# Side-chain replacements in a nanobody against ribosomal protein bL21

The target is large ribosomal subunit protein bL21 from Bacteria candidate phyla.

Target sequence: MMFAIVEINGFQYKVEENQTIKLTKVDNFEKGKKIETDKVLLLSNDKSLNVGKPYVKGAKVIFELIGEKKGRKIEVMKFRRRSNYKRIKGYRDNYTLAKIEKIVTP

Starting nanobody sequence: EVQLVESGGGLVQPGGSLTLSCAASGFTIRGAILAWYRQAPGKKRELVAGINSNGIAGYMDSVKGRFTISRDNAKNSVYLQMNSLRAEDTAVYYCAAWQNMRIGGNYWGQGTLVTVSS

Folding the sequences together gives this model.
């Protein structure tokens, strides 16, 4: 199975064709918008693995924005021994869902 | 809880060798894609070597023939053998893993410093 490692907004994702992935929130989200990137760091299949310089020339990944979601609230608990006080602090990750339509090889 | 812990860094003379290790816990590396990255001061992090689940490895051009990535699924570990080290190899080295999950995630270790200096 072919996969790529792509850089999107400074983060690196392993992607396969027809996969849905979670991206960090992208600017100007529009449902159904197709985006193409040539920032492919690595291409691999069952027989080969190519590392880019820093990107694999001629490689592209095309993906479609399909939604935005609020992530799970992440709770951080602190416990103070003397007061038995628990402090719960929540953080929320927002992300963009994208479907990988095509990995273009050189 | 997923953790990657790098070790094996240190100070080494040009032409020397080091073996970096990365121990994974909280998941099995069997089936995962594993890589080593490095980041020199003031530079962007760069992918140095990768190895797929079938053991097929690939390298950036400047390290081909000098570095070897390997995996040991039984020890849940990935390694980077670095030979013929040069000053330009000085960097913090990070282990990375990508699980074959429905929605991809990647994990990074804390890094191990390699300094190549006479």

All structures and binding effects described here are computed predictions, not laboratory measurements.

## Candidate 1

What does I33L do in the binder's CDR1, with residues numbered sequentially along each chain?

Prediction: It ranks far higher than the start and becomes the working design. Isoleucine rests against target F3 and K14. Leucine keeps these contacts and also reaches target I5 and L42 as the pose shifts. The side chains are the same size, but leucine branches farther from the backbone, which probably suits this largely hydrophobic strand surface.

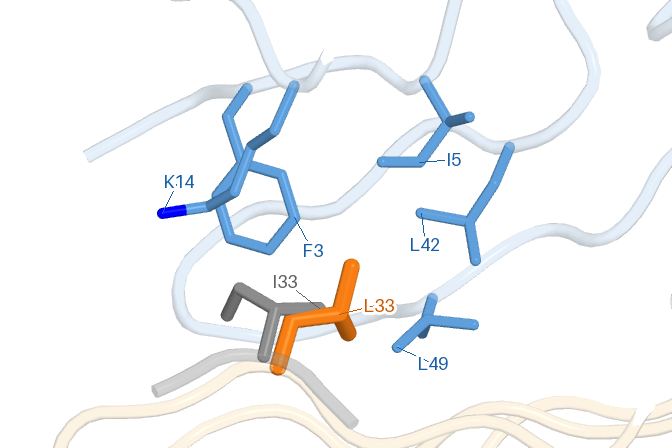
I33L beside target F3, I5, K14, L42 and L49, with the old side chain gray, the new one orange and target residues blue. Only one of the repeated predictions is pictured each time, with dashes for its possible hydrogen bonds; the text counts only contacts that most of the models share.

## Candidate 2

How does the binder fare with G58L+I103D?

Prediction: It is predicted to bind far worse, and neither replacement is kept. In CDR2, G58 grazes target L49 and V51, while I103 in CDR3 lies against target K22. The candidate has no reliable pose, so its contacts cannot explain the drop. Crowding by leucine and the loss of a nonpolar contact to aspartate are both possible.

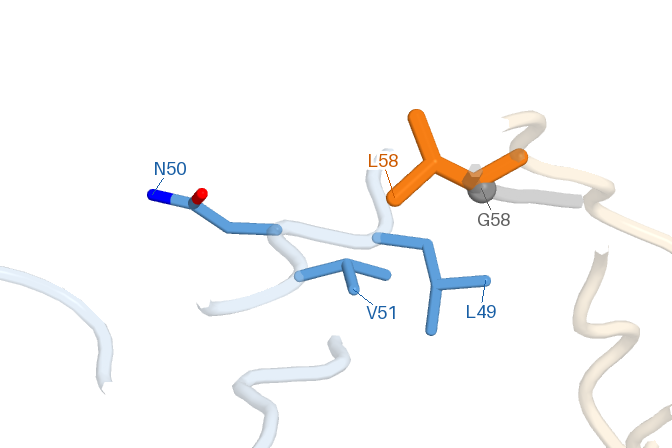
G58L with target L49, N50 and V51.

## Candidate 3

What follows from N52L+I103Q?

Prediction: This pair ranks far lower and is set aside. Binder N52 touches target F3 and hydrogen-bonds to target S44 and the N45 backbone. Leucine meets target F3 and L49, but its side chain cannot form those bonds. Binder Q103 only brushes target Y13 and K22, where isoleucine sat firmly against K22. Either loss could contribute.

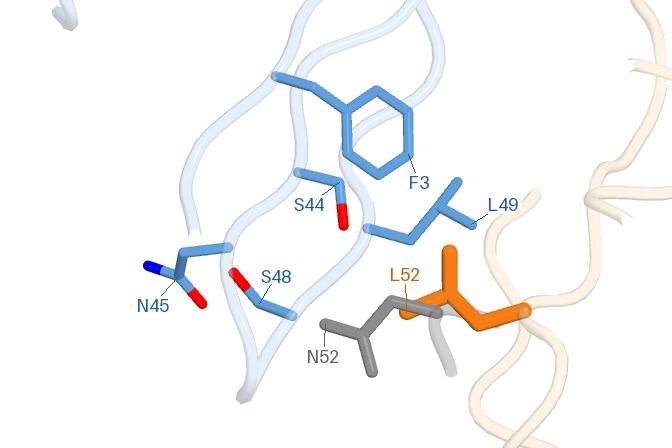
N52L among target F3, S44, N45, S48 and L49.

## Candidate 4

Where does R102Y+G104P, in CDR3, rank?

Prediction: It ranks lower, so the working design stands. Binder R102 lightly touches target T20, whereas tyrosine finds no lasting partner. Binder G104 has no stable contact, and proline only skims target F11 and Q12. Such marginal changes do not explain the decline.

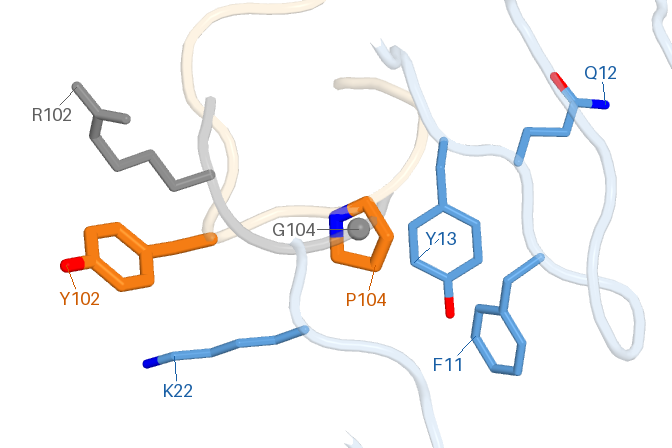
R102Y+G104P near target F11, Q12, Y13 and K22, with the old binder laid onto the new pose.

## Candidate 5

What is the effect of L33V?

Prediction: The binder is predicted to bind worse, and L33 stays. Valine still meets target F3 and K14 but loses I5 and L42. The hydrogen bond from binder Y37 to target Q12 also disappears. Like isoleucine, valine branches close to the backbone, which supports the idea that leucine's shape and reach matter here.

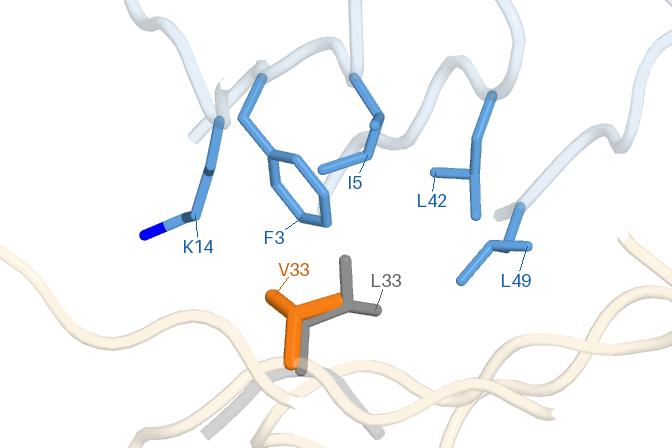
L33V facing target F3, I5, K14, L42 and L49.

## Candidate 6

How does I56T+I103G compare with the working design?

Prediction: It ranks lower and is not carried forward. Binder I56 lies against target K47 and S48. In a shifted pose, threonine keeps the S48 contact, and both it and binder N54 gain hydrogen bonds to the backbone of target D46. Binder G103 loses the packing against target K22 and only grazes Y13. The new bonds apparently do not make up for the lost packing.

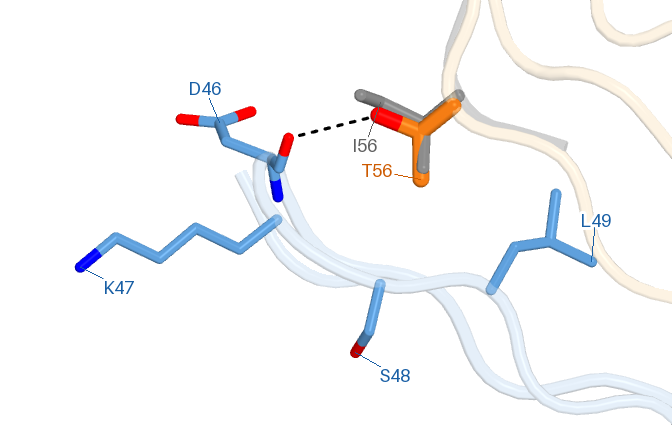
I56T alongside target D46, K47, S48 and L49.

## Candidate 7

What happens with G105L+N106P in CDR3?

Prediction: This candidate is predicted to bind better, and both replacements join I33L in the working design. Neither original residue has a steady partner. Leucine now settles against target F11 and Y13, aromatic side chains well suited to a nonpolar neighbor, while proline brushes target Q12.

Elsewhere, binder G104 gains a backbone-to-backbone hydrogen bond with target K14, and the binder's framework residues L47 and W108 meet target L41 and Q12, respectively. Leucine may supply packing while proline restrains the loop, but this comparison cannot divide the credit.

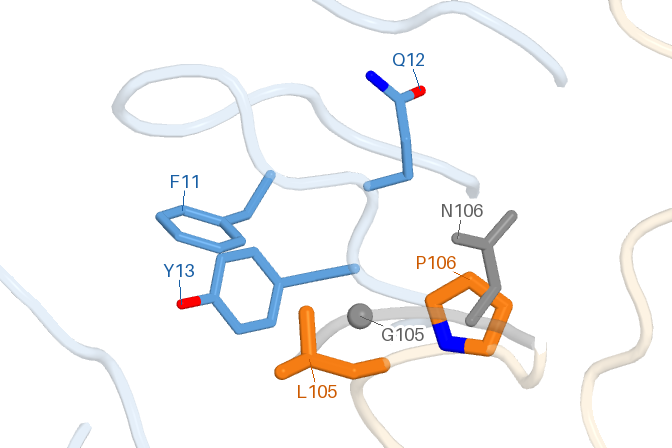
G105L+N106P with target F11, Q12 and Y13.

## Candidate 8

What does L105T+P106G do at the same positions?

Prediction: The candidate ranks lower, leaving L105 and P106 in place. Threonine still contacts target F11 and Y13, though it offers less nonpolar surface. Glycine gives up proline's light touch on target Q12, and binder L47 parts from target L41. Thinner packing, a looser loop or both may be responsible.

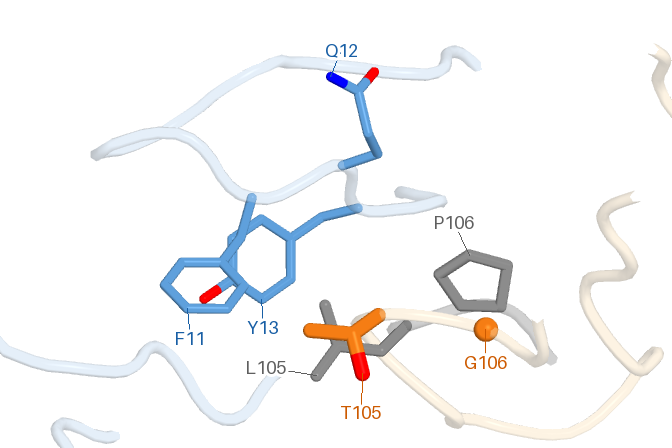
L105T+P106G beside target F11, Q12 and Y13.

## Candidate 9

How does N54E+L105V affect the binder?

Prediction: It is predicted to bind worse, and the pair is dropped. In the working design, binder N54 hydrogen-bonds to the backbone of target D46, whereas glutamate holds no contact. Binder V105 retains target Y13 but not F11. Either loss may outweigh the contact gained between binder N52 and target L49.

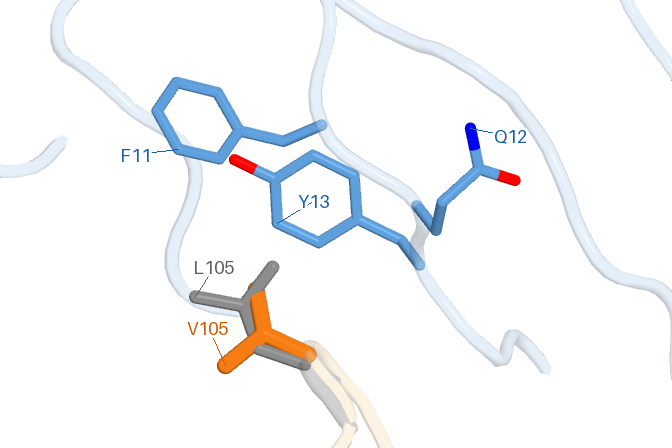
L105V near target F11, Q12 and Y13.

## Candidate 10

What comes of L33W+R102Y?

Prediction: The result ranks far lower and is not kept. Binder L33 sits against target F3 and I5 in the working design, and binder R102 grazes target K14. The candidate cannot be placed on the target with confidence. Tryptophan may be too bulky for leucine's site, although R102Y could share the cost.

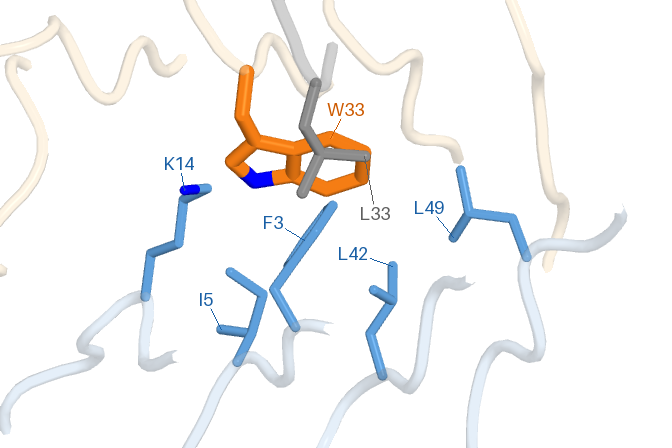
L33W with target F3, I5, K14, L42 and L49.

## Candidate 11

How does L105S fare on its own?

Prediction: Serine ranks lower, so leucine remains. Packing against target F11 and Y13 gives way to faint contact with target Q12 and Y13. This single replacement shows that binder position 105 matters to the prediction, probably because a small side chain leaves the aromatic patch poorly covered.

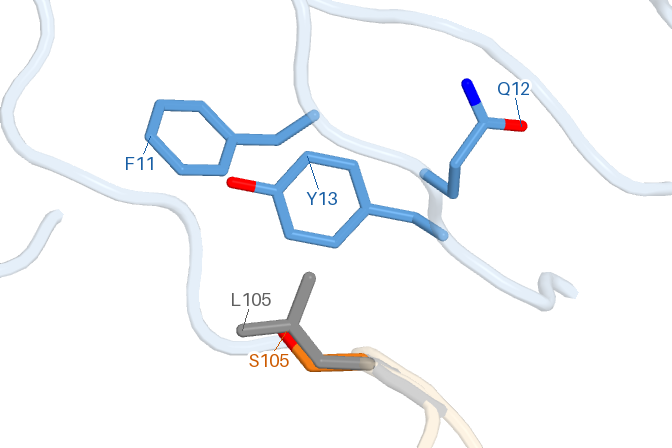
L105S facing target F11, Q12 and Y13.

## Candidate 12

Where does N54K+W98F place?

Prediction: It ranks about level with the working design, which is retained. Binder W98 lies against target I5 and K14 and hydrogen-bonds to the Q12 backbone. Phenylalanine loses that bond but contacts the same residues, while binder L33 picks up target L42. Binder K54 merely brushes target D46, without asparagine's backbone bond. Both bonds seem dispensable in this combination, perhaps because aromatic packing survives.

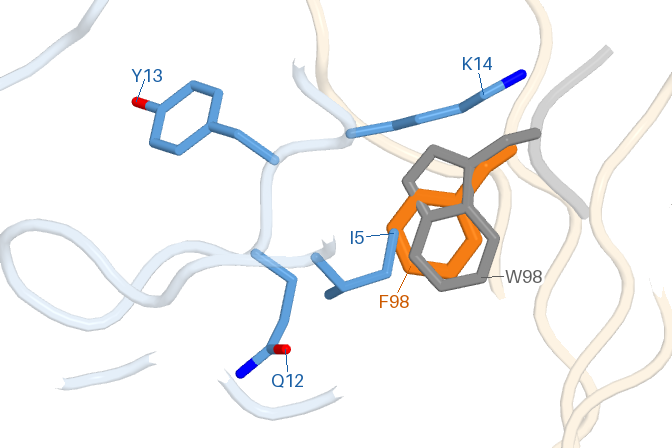
W98F among target I5, Q12, Y13 and K14.

## Candidate 13

What is the outcome of I51L+W98Q?

Prediction: This binder is predicted to bind far worse and is set aside. Either side chain at binder position 51 only skims target L49. Binder Q98, however, keeps just a faint touch on target K14, losing target I5 and the bond to Q12.

Binder L47, G104 and L105 also lose their contacts with target L41, K14 and Y13, respectively, though binder N52 gains target L49. Removal of the aromatic ring is the likelier cause, but it is not tested alone.

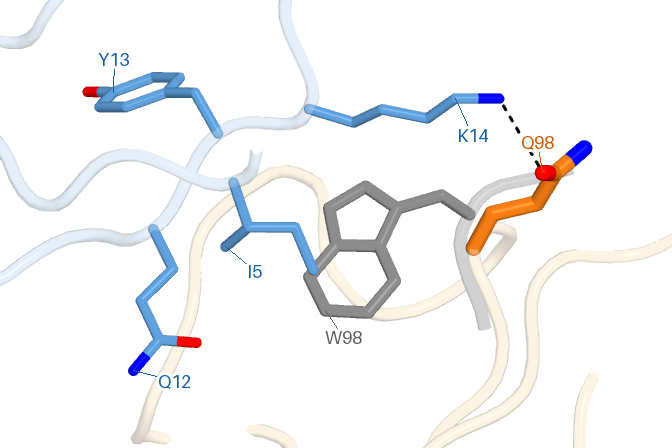
W98Q beside target I5, Q12, Y13 and K14.

## Candidate 14

What does N52L do by itself?

Prediction: It ranks lower, and N52 stays. Leucine again trades the hydrogen bonds to target S44 and the N45 backbone for packing against target F3 and L49. In addition, binder L47 loses target L41, and binder K44 approaches the similarly charged target K39. This polar site appears to favor a hydrogen-bonding partner over extra hydrophobic surface.

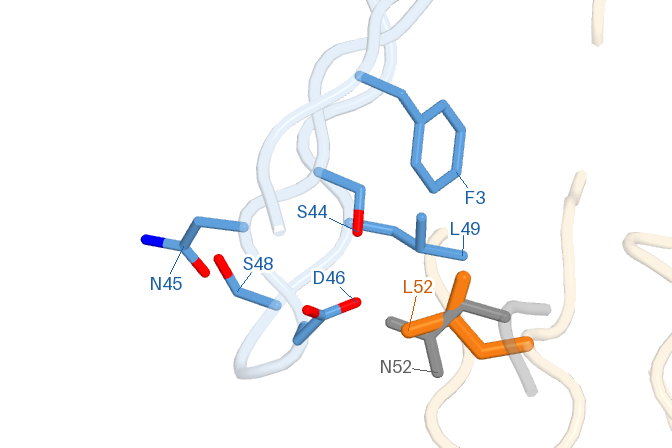
N52L with target F3, S44, N45, D46, S48 and L49.

## Candidate 15

How does the binder respond to G104P+L105E?

Prediction: Its predicted binding is essentially unchanged, and the pair is not adopted. Binder P104 preserves glycine's backbone bond with target K14 and adds packing against target Y13 and I21. Binder E105 keeps target Y13 but loses F11. Proline's contacts may offset that loss, or glutamate's carbon chain may partly stand in for leucine.

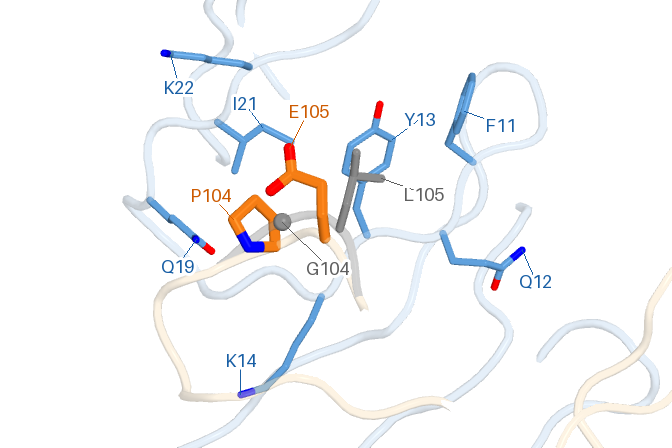
G104P+L105E near target F11, Y13, K14 and I21.

## Candidate 16

What is the effect of N54G in CDR2?

Prediction: The ranking is about the same, and the working design keeps N54. Glycine loses the hydrogen bond to the backbone of target D46 and forms nothing steady in its place. That bond to a target loop seems to add little, possibly because water can satisfy the same groups.

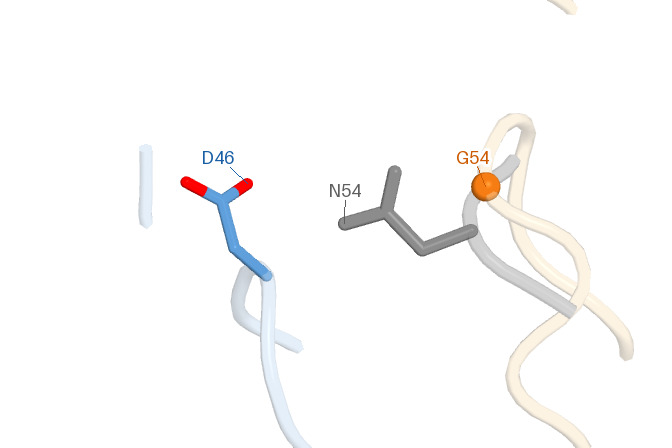
N54G next to target D46.

## Candidate 17

Where does G104P rank alone?

Prediction: It comes out roughly even, so G104 remains. The backbone bond with target K14 persists, and proline again adds contacts with target Y13 and I21, without an evident gain. Since candidate 15 also ranks about level, L105E appears to cost little when binder P104 is present.

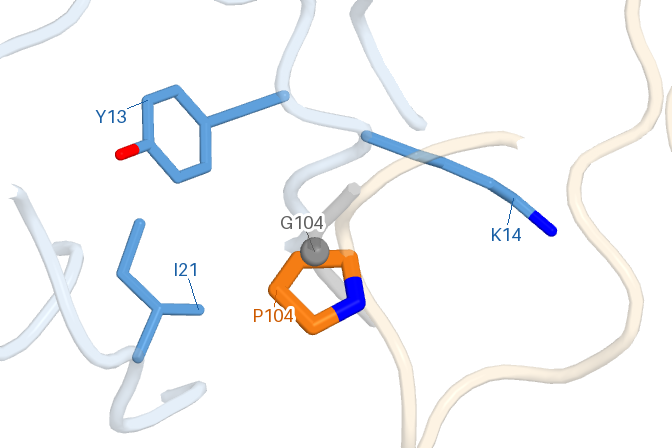
G104P with target Y13, K14 and I21.

## Candidate 18

What follows from L105V+P106R?

Prediction: The pair is predicted to bind worse and is left behind. Arginine leans on and hydrogen-bonds to target Q12, which proline only brushes. Valine, however, loses leucine's hold on target F11 and Y13. Binder G104 also loses its bond to target K14, and binder W108 leaves target Q12. The local gain seems to come with poorer seating of the loop.

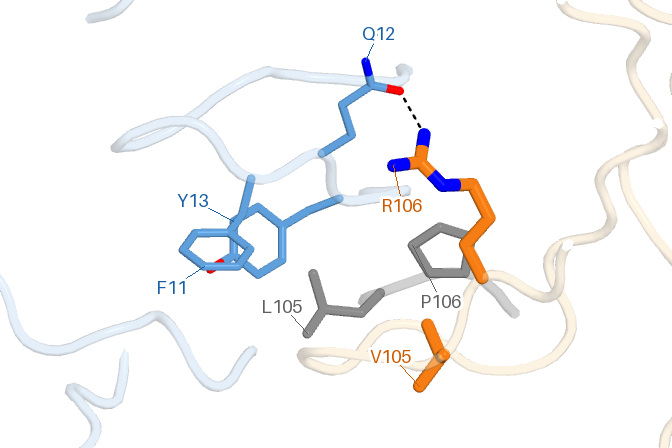
L105V+P106R alongside target F11, Q12 and Y13.

## Candidate 19

How does I56P+I103R compare?

Prediction: It ranks about the same, and the working design is unchanged. Like isoleucine, binder P56 rests against target K47 and S48. Binder I103 contacts target E16, Q19 and I21, whereas arginine lies against target K22, bringing positive charges together. Binder N52 gains contact with target F3. These gains and losses may roughly cancel.

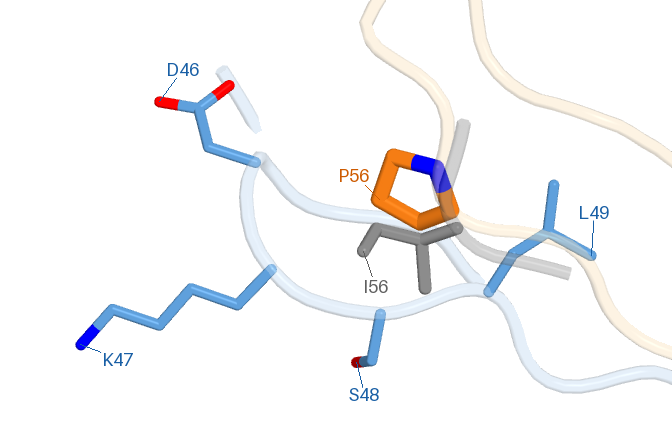
I56P beside target D46, K47, S48 and L49.

## What does this target want from a binder?

The best design overall is candidate 7, which carries I33L+G105L+N106P. It ranks far higher than the start, and its interface is predicted with confidence.

Final sequence: EVQLVESGGGLVQPGGSLTLSCAASGFTIRGALLAWYRQAPGKKRELVAGINSNGIAGYMDSVKGRFTISRDNAKNSVYLQMNSLRAEDTAVYYCAAWQNMRIGLPYWGQGTLVTVSS

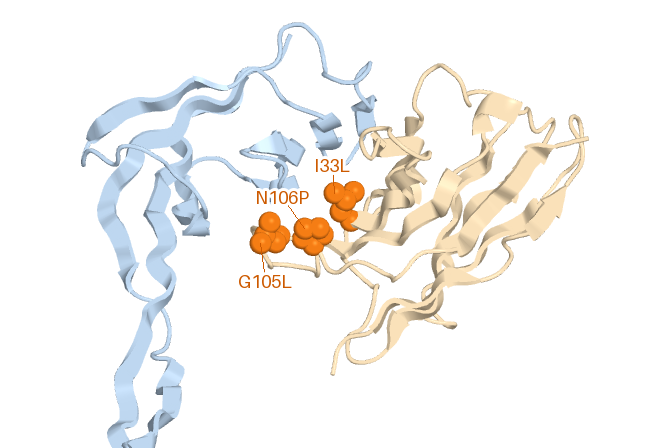
The whole final complex, with the target pale blue, the binder pale orange and the I33L+G105L+N106P side chains as orange spheres.

The predictions favor well-fitted nonpolar side chains across the target's strands. At binder position 33, leucine suits target F3 and I5 better than isoleucine or valine. Binder position 98 appears to need an aromatic ring against target I5 and K14. Binder L105, introduced with P106, covers target F11 and Y13. Candidates with serine, threonine or valine in its place rank lower, although glutamate is tolerated beside binder P104.

Among polar contacts, the predictions favor keeping binder N52 bonded to target S44 and the N45 backbone, while binder position 54 is more permissive. The binder's framework also takes part, though no candidate varies it: Y37 and W108 meet target Q12, L47 rests on target L41, L42 and V51, and D61 forms a salt bridge with target K53.

The predictions argue against exchanging binder N52 for leucine, or giving up established packing for a new hydrogen bond. Bulky residues at binder positions 33 and 58, glutamine at 98, and aspartate, glutamine or glycine at 103 also look risky, though that evidence comes only from paired replacements.